Side-chain swaps in a nanobody against a NIPSNAP domain-containing protein

The target was a NIPSNAP domain-containing protein from Actinomycetes, or possibly one domain of it.

Target sequence: MYYEIRRYRTRPGRREEWVRYMEDVVLPFQTSLGMDVTASFTDEEDEDGYVWIRRFEDEAHGKALYEAVYEHDRWKNEIGPAVHGLLLVEESVVTRVTPTPASPLR

Starting nanobody, numbered sequentially along the chain: EVQLLESGGGEVQPGGSLRLSCAASGFTLSKYYMHWYRQAPGKQREWVSTIYGNGLANYAESVKGRFTISRDNAKNTLYLQMSSLRAEDTAVYYCARTDRDGERISVWGQGTLVTVKP

The two are predicted to dock like this:
Amino acid sequence: MYYEIRRYRTRPGRREEWVRYMEDVVLPFQTSLGMDVTASFTDEEDEDGYVWIRRFEDEAHGKALYEAVYEHDRWKNEIGPAVHGLLLVEESVVTRVTPTPASPLR
Amino acid sequence: EVQLLESGGGEVQPGGSLRLSCAASGFTLSKYYMHWYRQAPGKQREWVSTIYGNGLANYAESVKGRFTISRDNAKNTLYLQMSSLRAEDTAVYYCARTDRDGERISVWGQGTLVTVKP
Repeated sequence: MYYEIRRYRTRPGRREEWVRYMEDVVLPFQTSLGMDVTASFTDEEDEDGYVWIRRFEDEAHGKALYEAVYEHDRWKNEIGPAVHGLLLVEESVVTRVTPTPASPLR
Repeated sequence: EVQLLESGGGEVQPGGSLRLSCAASGFTLSKYYMHWYRQAPGKQREWVSTIYGNGLANYAESVKGRFTISRDNAKNTLYLQMSSLRAEDTAVYYCARTDRDGERISVWGQGTLVTVKP
């Protein structure tokens, strides 16, 4: 089991629009296909900063979820392009992490 | 090994045209969002254009109507056709690839210099 911590920066001044799209479209779509979304946050020091976290059971589970979501026609034709239009994807950072033995999240 | 190699840069007069190429190896170009970025001297790298997996394209406002992004899937090559070039288009141009999710740049090319002379 592992987590992905995803840190994004939206295009200037578009974080509110991004959060609405994320919550109205992206999160429902991904969770309907089985994605386990742990949390989402806005950055208090960067007005365009956004962080969200997903959980995966193992490599095979992660690979299957990525295929189900990102090869889906709706993602390729509608959601993916819309996401790209709101983010500075060159500033995105994705960190894969594993809980420490005493971590409250497991 | 995943690589991107840009070519086609050079010097051009204002109002002129250039075509940039980006040869991709180690992956199938059409399965990823592909991008052009540029960096002028003393400035931050800025987004220029994207071609999505479905073939749709988008452009920065400053280049819309003058630049065209395209790809040749048989040659695994990305292009940027630039026309009506201006002095402010002088920059190093980079091609780039996101991860399959389209949400993070995972590969950068080395860049090719375009100089628009007065």

All structures and binding outcomes described here were computed rather than measured.

The first round made the swap Arg104Met in the nanobody's CDR3, and it ranked worse than the starting design, which remained the template. Arginine lay against target Ser92 and Val94, and methionine kept both while adding Val93. These contacts did not explain the decline.

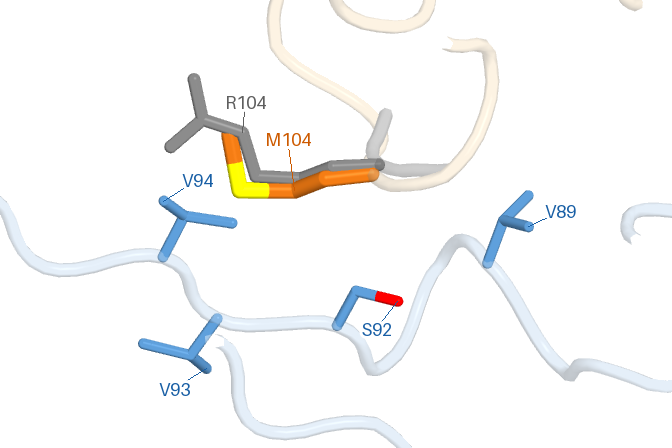
Arg104Met beside target Ser92, Val93 and Val94, with the old side chain gray, the new one orange and target residues blue. Dashes in these pictures mark polar contacts in a single prediction; the description keeps to bonds found in a majority of the models.

Ile105Phe, also in CDR3, was predicted to diminish binding sharply. Isoleucine rested against target Val89 and Glu90 and formed a main-chain hydrogen bond with Val89. With phenylalanine the nanobody could not be placed reliably, perhaps because the ring was too bulky.

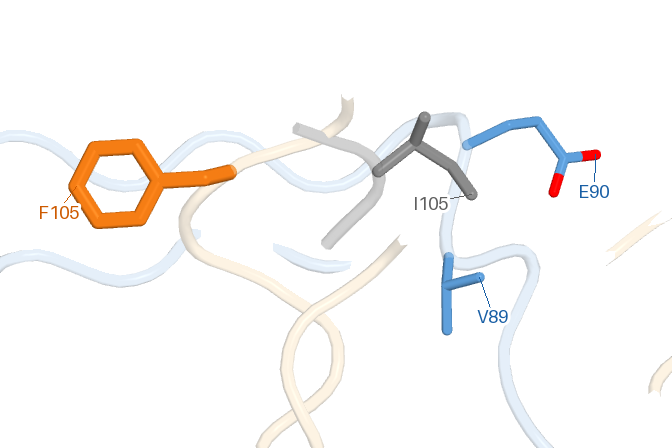
Ile105Phe, overlaid on the earlier design's pose, with target Val89 and Glu90.

The CDR3 swap Thr98Ile came out far behind in the prediction. Threonine only grazed target Val89, yet the variant had no dependable binding position. So slight a contact could not account for this, though threonine may have helped shape the loop.

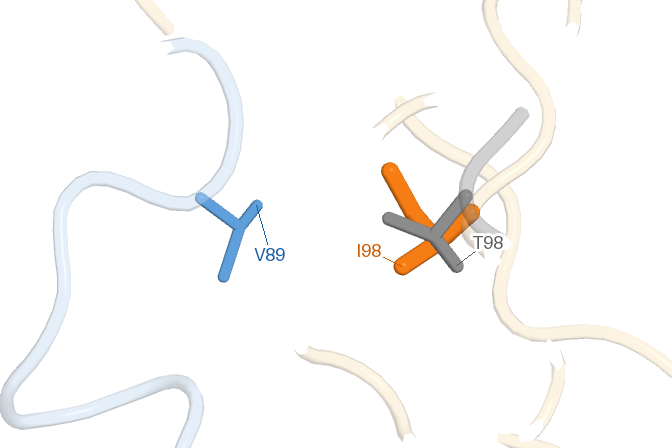
Thr98Ile near target Val89.

In the fourth round, Arg100Gln in CDR3 was computed to be favorable and became the template. Arginine had formed salt bridges with target Glu67 and Glu71, whereas glutamine leaned against the helical target residue Tyr66. Exposed salt bridges often barely repay the cost of shedding water, which may be why a neutral side chain did better.

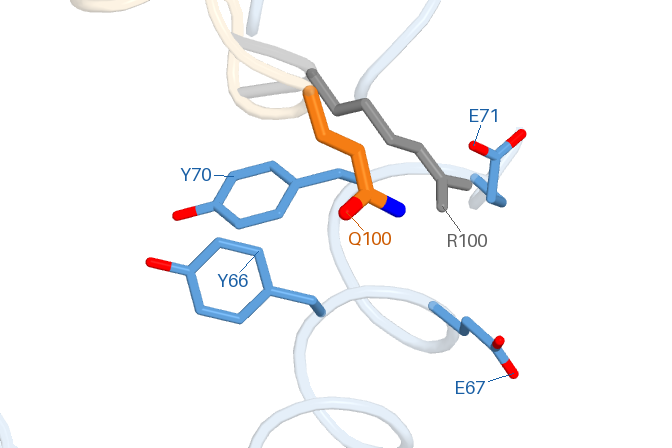
Arg100Gln with target Tyr66, Glu67, Tyr70 and Glu71.

Ile105Leu, made on this new template, ranked far worse. Isoleucine touched target Val89 and Glu90, but leucine reached only Glu90, and the nanobody's framework Trp108 lost its own contact with Glu90. Since the two side chains are equal in size, the position of the branch probably mattered.

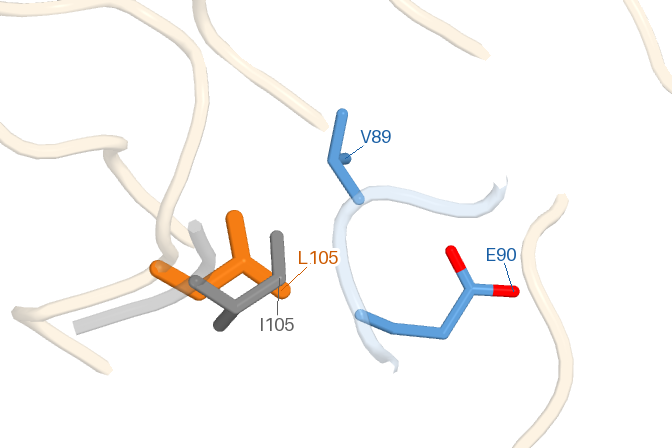
Ile105Leu beside target Val89 and Glu90.

For Tyr52His in CDR2, the predicted effect was strongly negative. Tyrosine lay against Pro81 and His84 on a target helix and hydrogen-bonded to His84, while histidine kept only Pro81. Nanobody His35 and Trp47 also lost contact with His84, and Thr50 lost its hydrogen bond to it. New contacts, including those from nanobody Tyr33 and Gly102 to His84, apparently did not compensate.

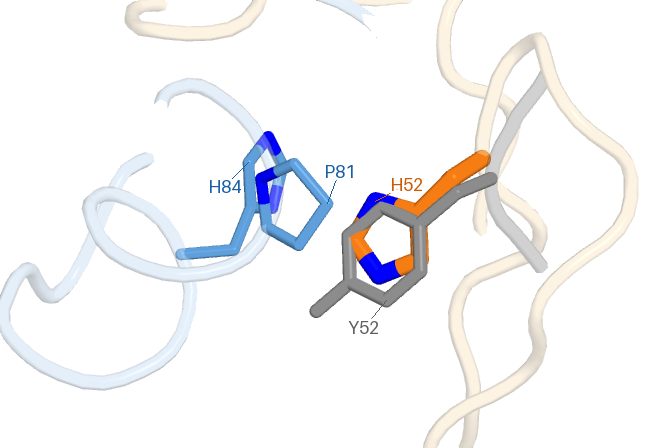
Tyr52His with target Pro81 and His84.

Tyr52Gln was computed to be highly unfavorable. Glutamine likewise held target Pro81 without His84. Nanobody Tyr33 picked up His84, but a hydrogen bond from nanobody Asn54 to target Asn77 disappeared. Both swaps at position 52 suggested that tyrosine's long, hydroxyl-tipped ring spanned this helix in a way smaller polar groups could not.

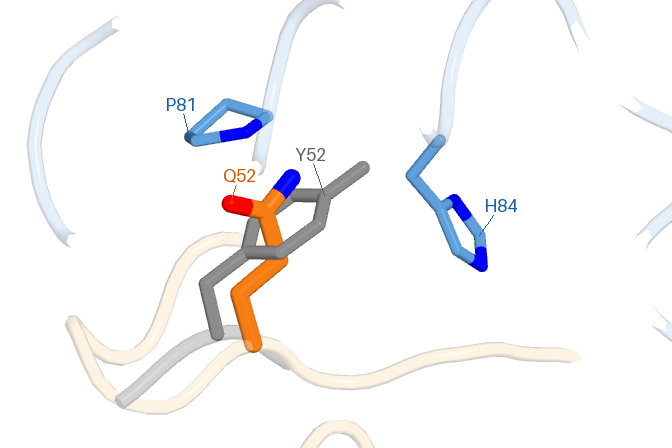
Tyr52Gln with target Pro81 and His84.

In CDR1, Tyr33Leu came out far behind the template in the prediction. Tyrosine had covered target Gly80, and the leucine variant yielded no trustworthy arrangement of the complex. Glycine leaves a flat patch on a helix, which plausibly suited a ring better than a branched chain.

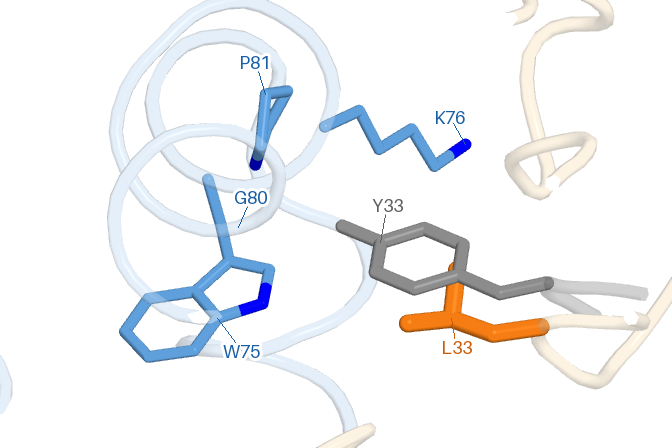
Tyr33Leu near target Trp75, Lys76, Gly80 and Pro81.

His35Thr, also in CDR1, was predicted to diminish binding greatly. Histidine pressed against target His84, which the shorter threonine scarcely reached. The nanobody's framework Trp47 shifted from His84 to target Arg11, and its Asn54 lost the bond to target Asn77. Although nanobody Tyr33 gained contact with His84, the fit around that residue seemed to have loosened.

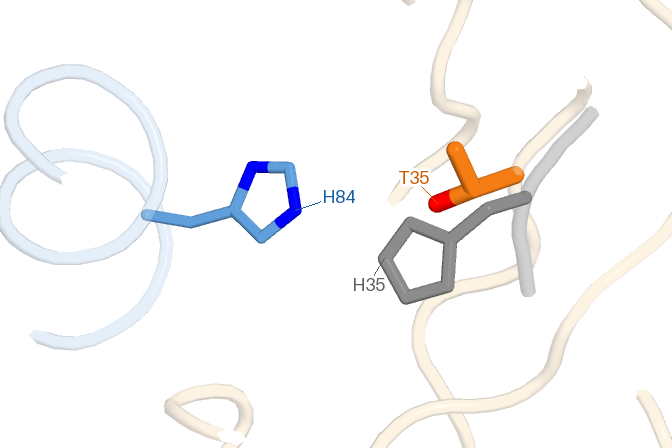
His35Thr beside target His84.

The tenth round, Tyr33Met, ranked far worse. Methionine preserved the contact with target Gly80, while nanobody Glu103 gained target Trp75 and nanobody Asn54 lost its bond to target Asn77. Taken with the leucine result, this implied that hydrophobicity alone could not replace tyrosine here.

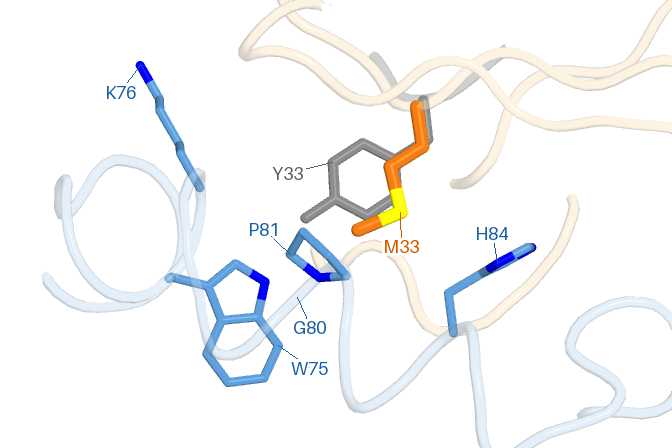
Tyr33Met with target Trp75, Lys76, Gly80, Pro81 and His84.

Glu103Ala in CDR3 was predicted to boost binding, and it joined Gln100 in the template. Glutamate had made a salt bridge with target Arg6, a hydrogen bond with Tyr8 and a contact with Val83. Alanine gave these up but still nestled against Tyr8 and kept the backbone hydrogen bond to target Ser92, while nanobody Arg104 gained target Val93. Burying the carboxylate may have cost more than its bonds returned.

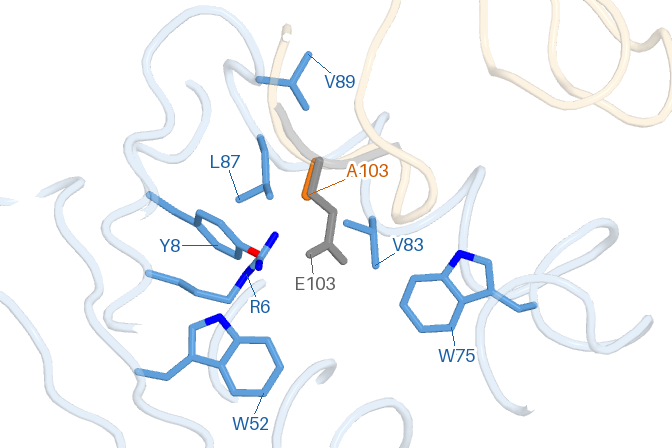
Glu103Ala among target Arg6, Tyr8, Trp52, Trp75, Val83, Leu87 and Val89.

The predicted effect of the neighboring swap, Gly102Arg, was strongly negative. Glycine only brushed target His84 and Val89. Arginine instead bonded to the backbone of target Tyr70, paired with Glu71 and lay along Lys76, and nanobody Tyr33 and Asp101 also gained contacts. These additions did not explain the result, but the loop may have needed glycine's backbone freedom.

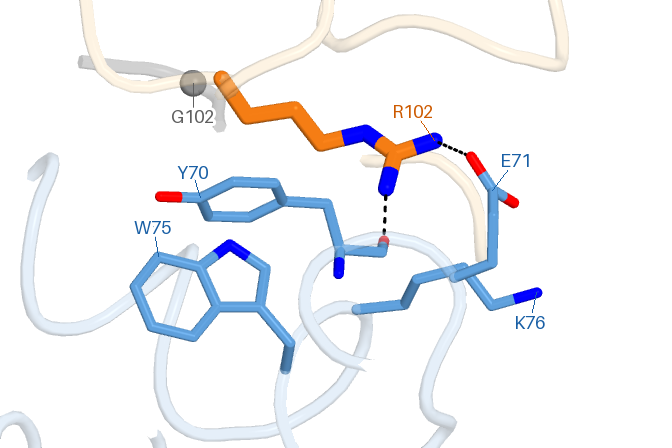
Gly102Arg with target Tyr70, Glu71, Trp75 and Lys76.

Arg104Thr came out behind in the prediction. In this template arginine stretched from target Ser92 to the strand residues Val93 and Val94. Threonine met only Ser92, probably because it was too short to follow the strand.

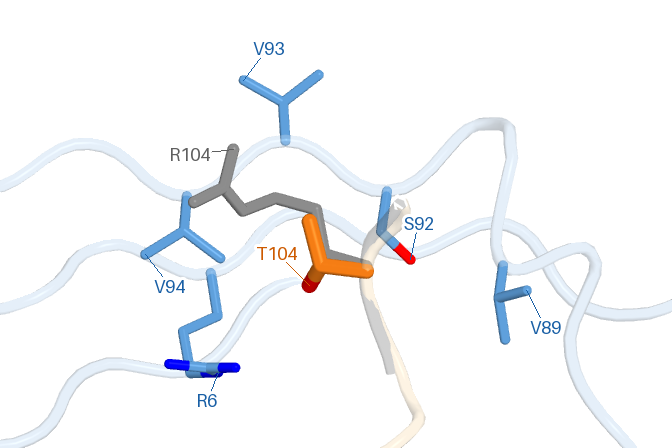
Arg104Thr near target Arg6, Val89, Ser92, Val93 and Val94.

Ala57Thr in CDR2 left predicted binding essentially unchanged and was not carried forward. Neither side chain made a lasting contact with the target, consistent with a position outside the interface.

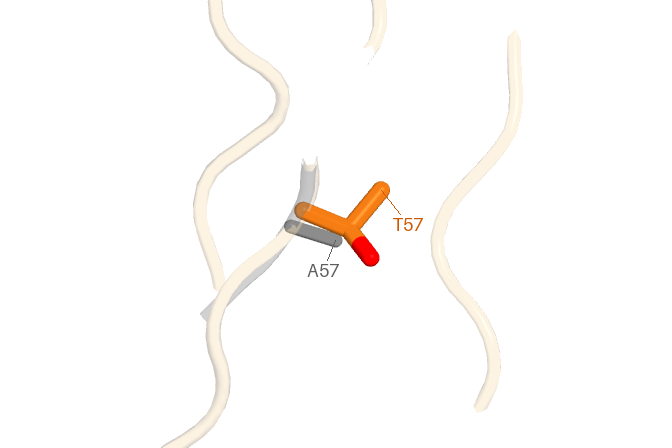
Ala57Thr, with no target residue close enough to be drawn.

Ile105Tyr in CDR3 was computed to be very unfavorable. Isoleucine had fitted against target Val89 and Glu90, with a main-chain bond to Val89, whereas the variant could not be positioned with any certainty. As with phenylalanine, a ring seemed ill suited to this space.

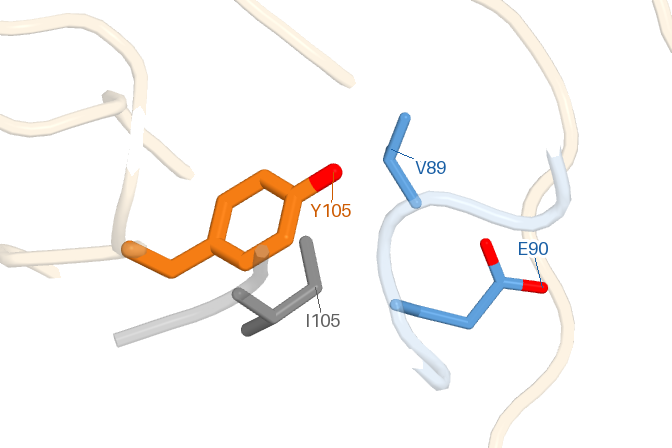
Ile105Tyr beside target Val89 and Glu90.

Arg104Gln ranked far worse than the template. Glutamine retained arginine's contacts with target Ser92 and Val94 but lost Val93. That loss was unlikely to be the whole explanation, since threonine lost more at a smaller cost and methionine reached Val93 yet still fell behind. All three replacements removed the positive charge, which may have mattered even without a visible salt bridge.

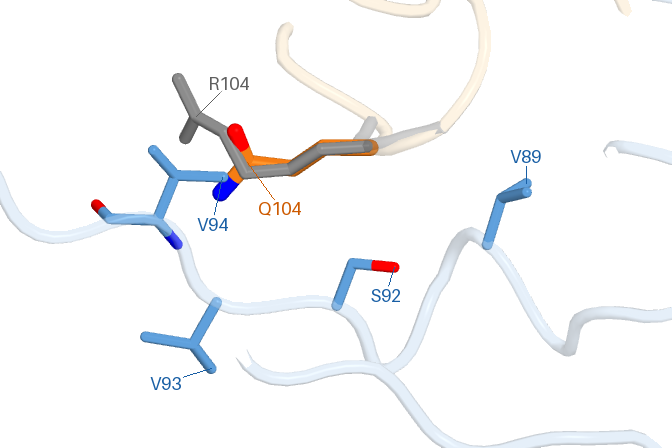
Arg104Gln with target Val89, Ser92, Val93 and Val94.

The best design overall carried Arg100Gln and Glu103Ala. It ranked better than the starting nanobody, and its interface was predicted with moderate confidence.

Final sequence: EVQLLESGGGEVQPGGSLRLSCAASGFTLSKYYMHWYRQAPGKQREWVSTIYGNGLANYAESVKGRFTISRDNAKNTLYLQMSSLRAEDTAVYYCARTDQDGARISVWGQGTLVTVKP

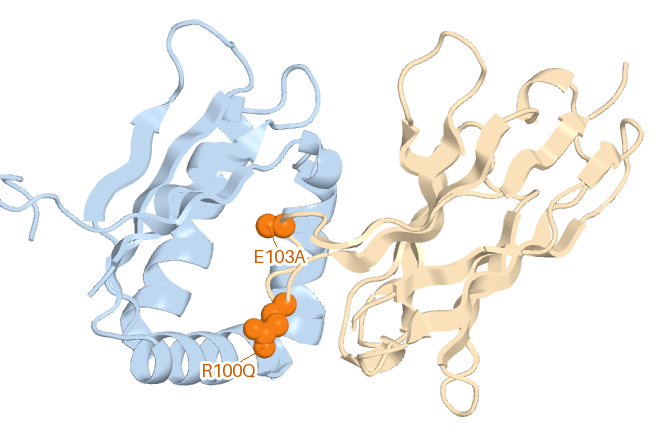
The whole final complex, with the target pale blue, the nanobody pale orange and the side chains of Gln100 and Ala103 as orange spheres.

The predictions favored a binder that enclosed target His84 with His35, Trp47, Thr50 and Tyr52, and covered target Gly80 and Pro81 with tyrosines at positions 33 and 52. They also favored isoleucine at 105 against target Val89 and Glu90, and a long, positive arginine at 104 along target Ser92 to Val94. Further modelled contacts joined nanobody Asp101 to target Arg6, Asn54 to target Asn77, and Tyr37 and Trp108 to target Glu90, although these positions, like 47 and 50, were never swapped.

Within CDR3, the predictions preferred neutral glutamine at 100 and small alanine at 103, even at the price of salt bridges. They argued against rings or altered branching at 105, isoleucine at 98, arginine in place of Gly102, and the smaller or uncharged replacements tried at 33, 35, 52 and 104. On this target, added contacts alone were a poor guide to predicted binding.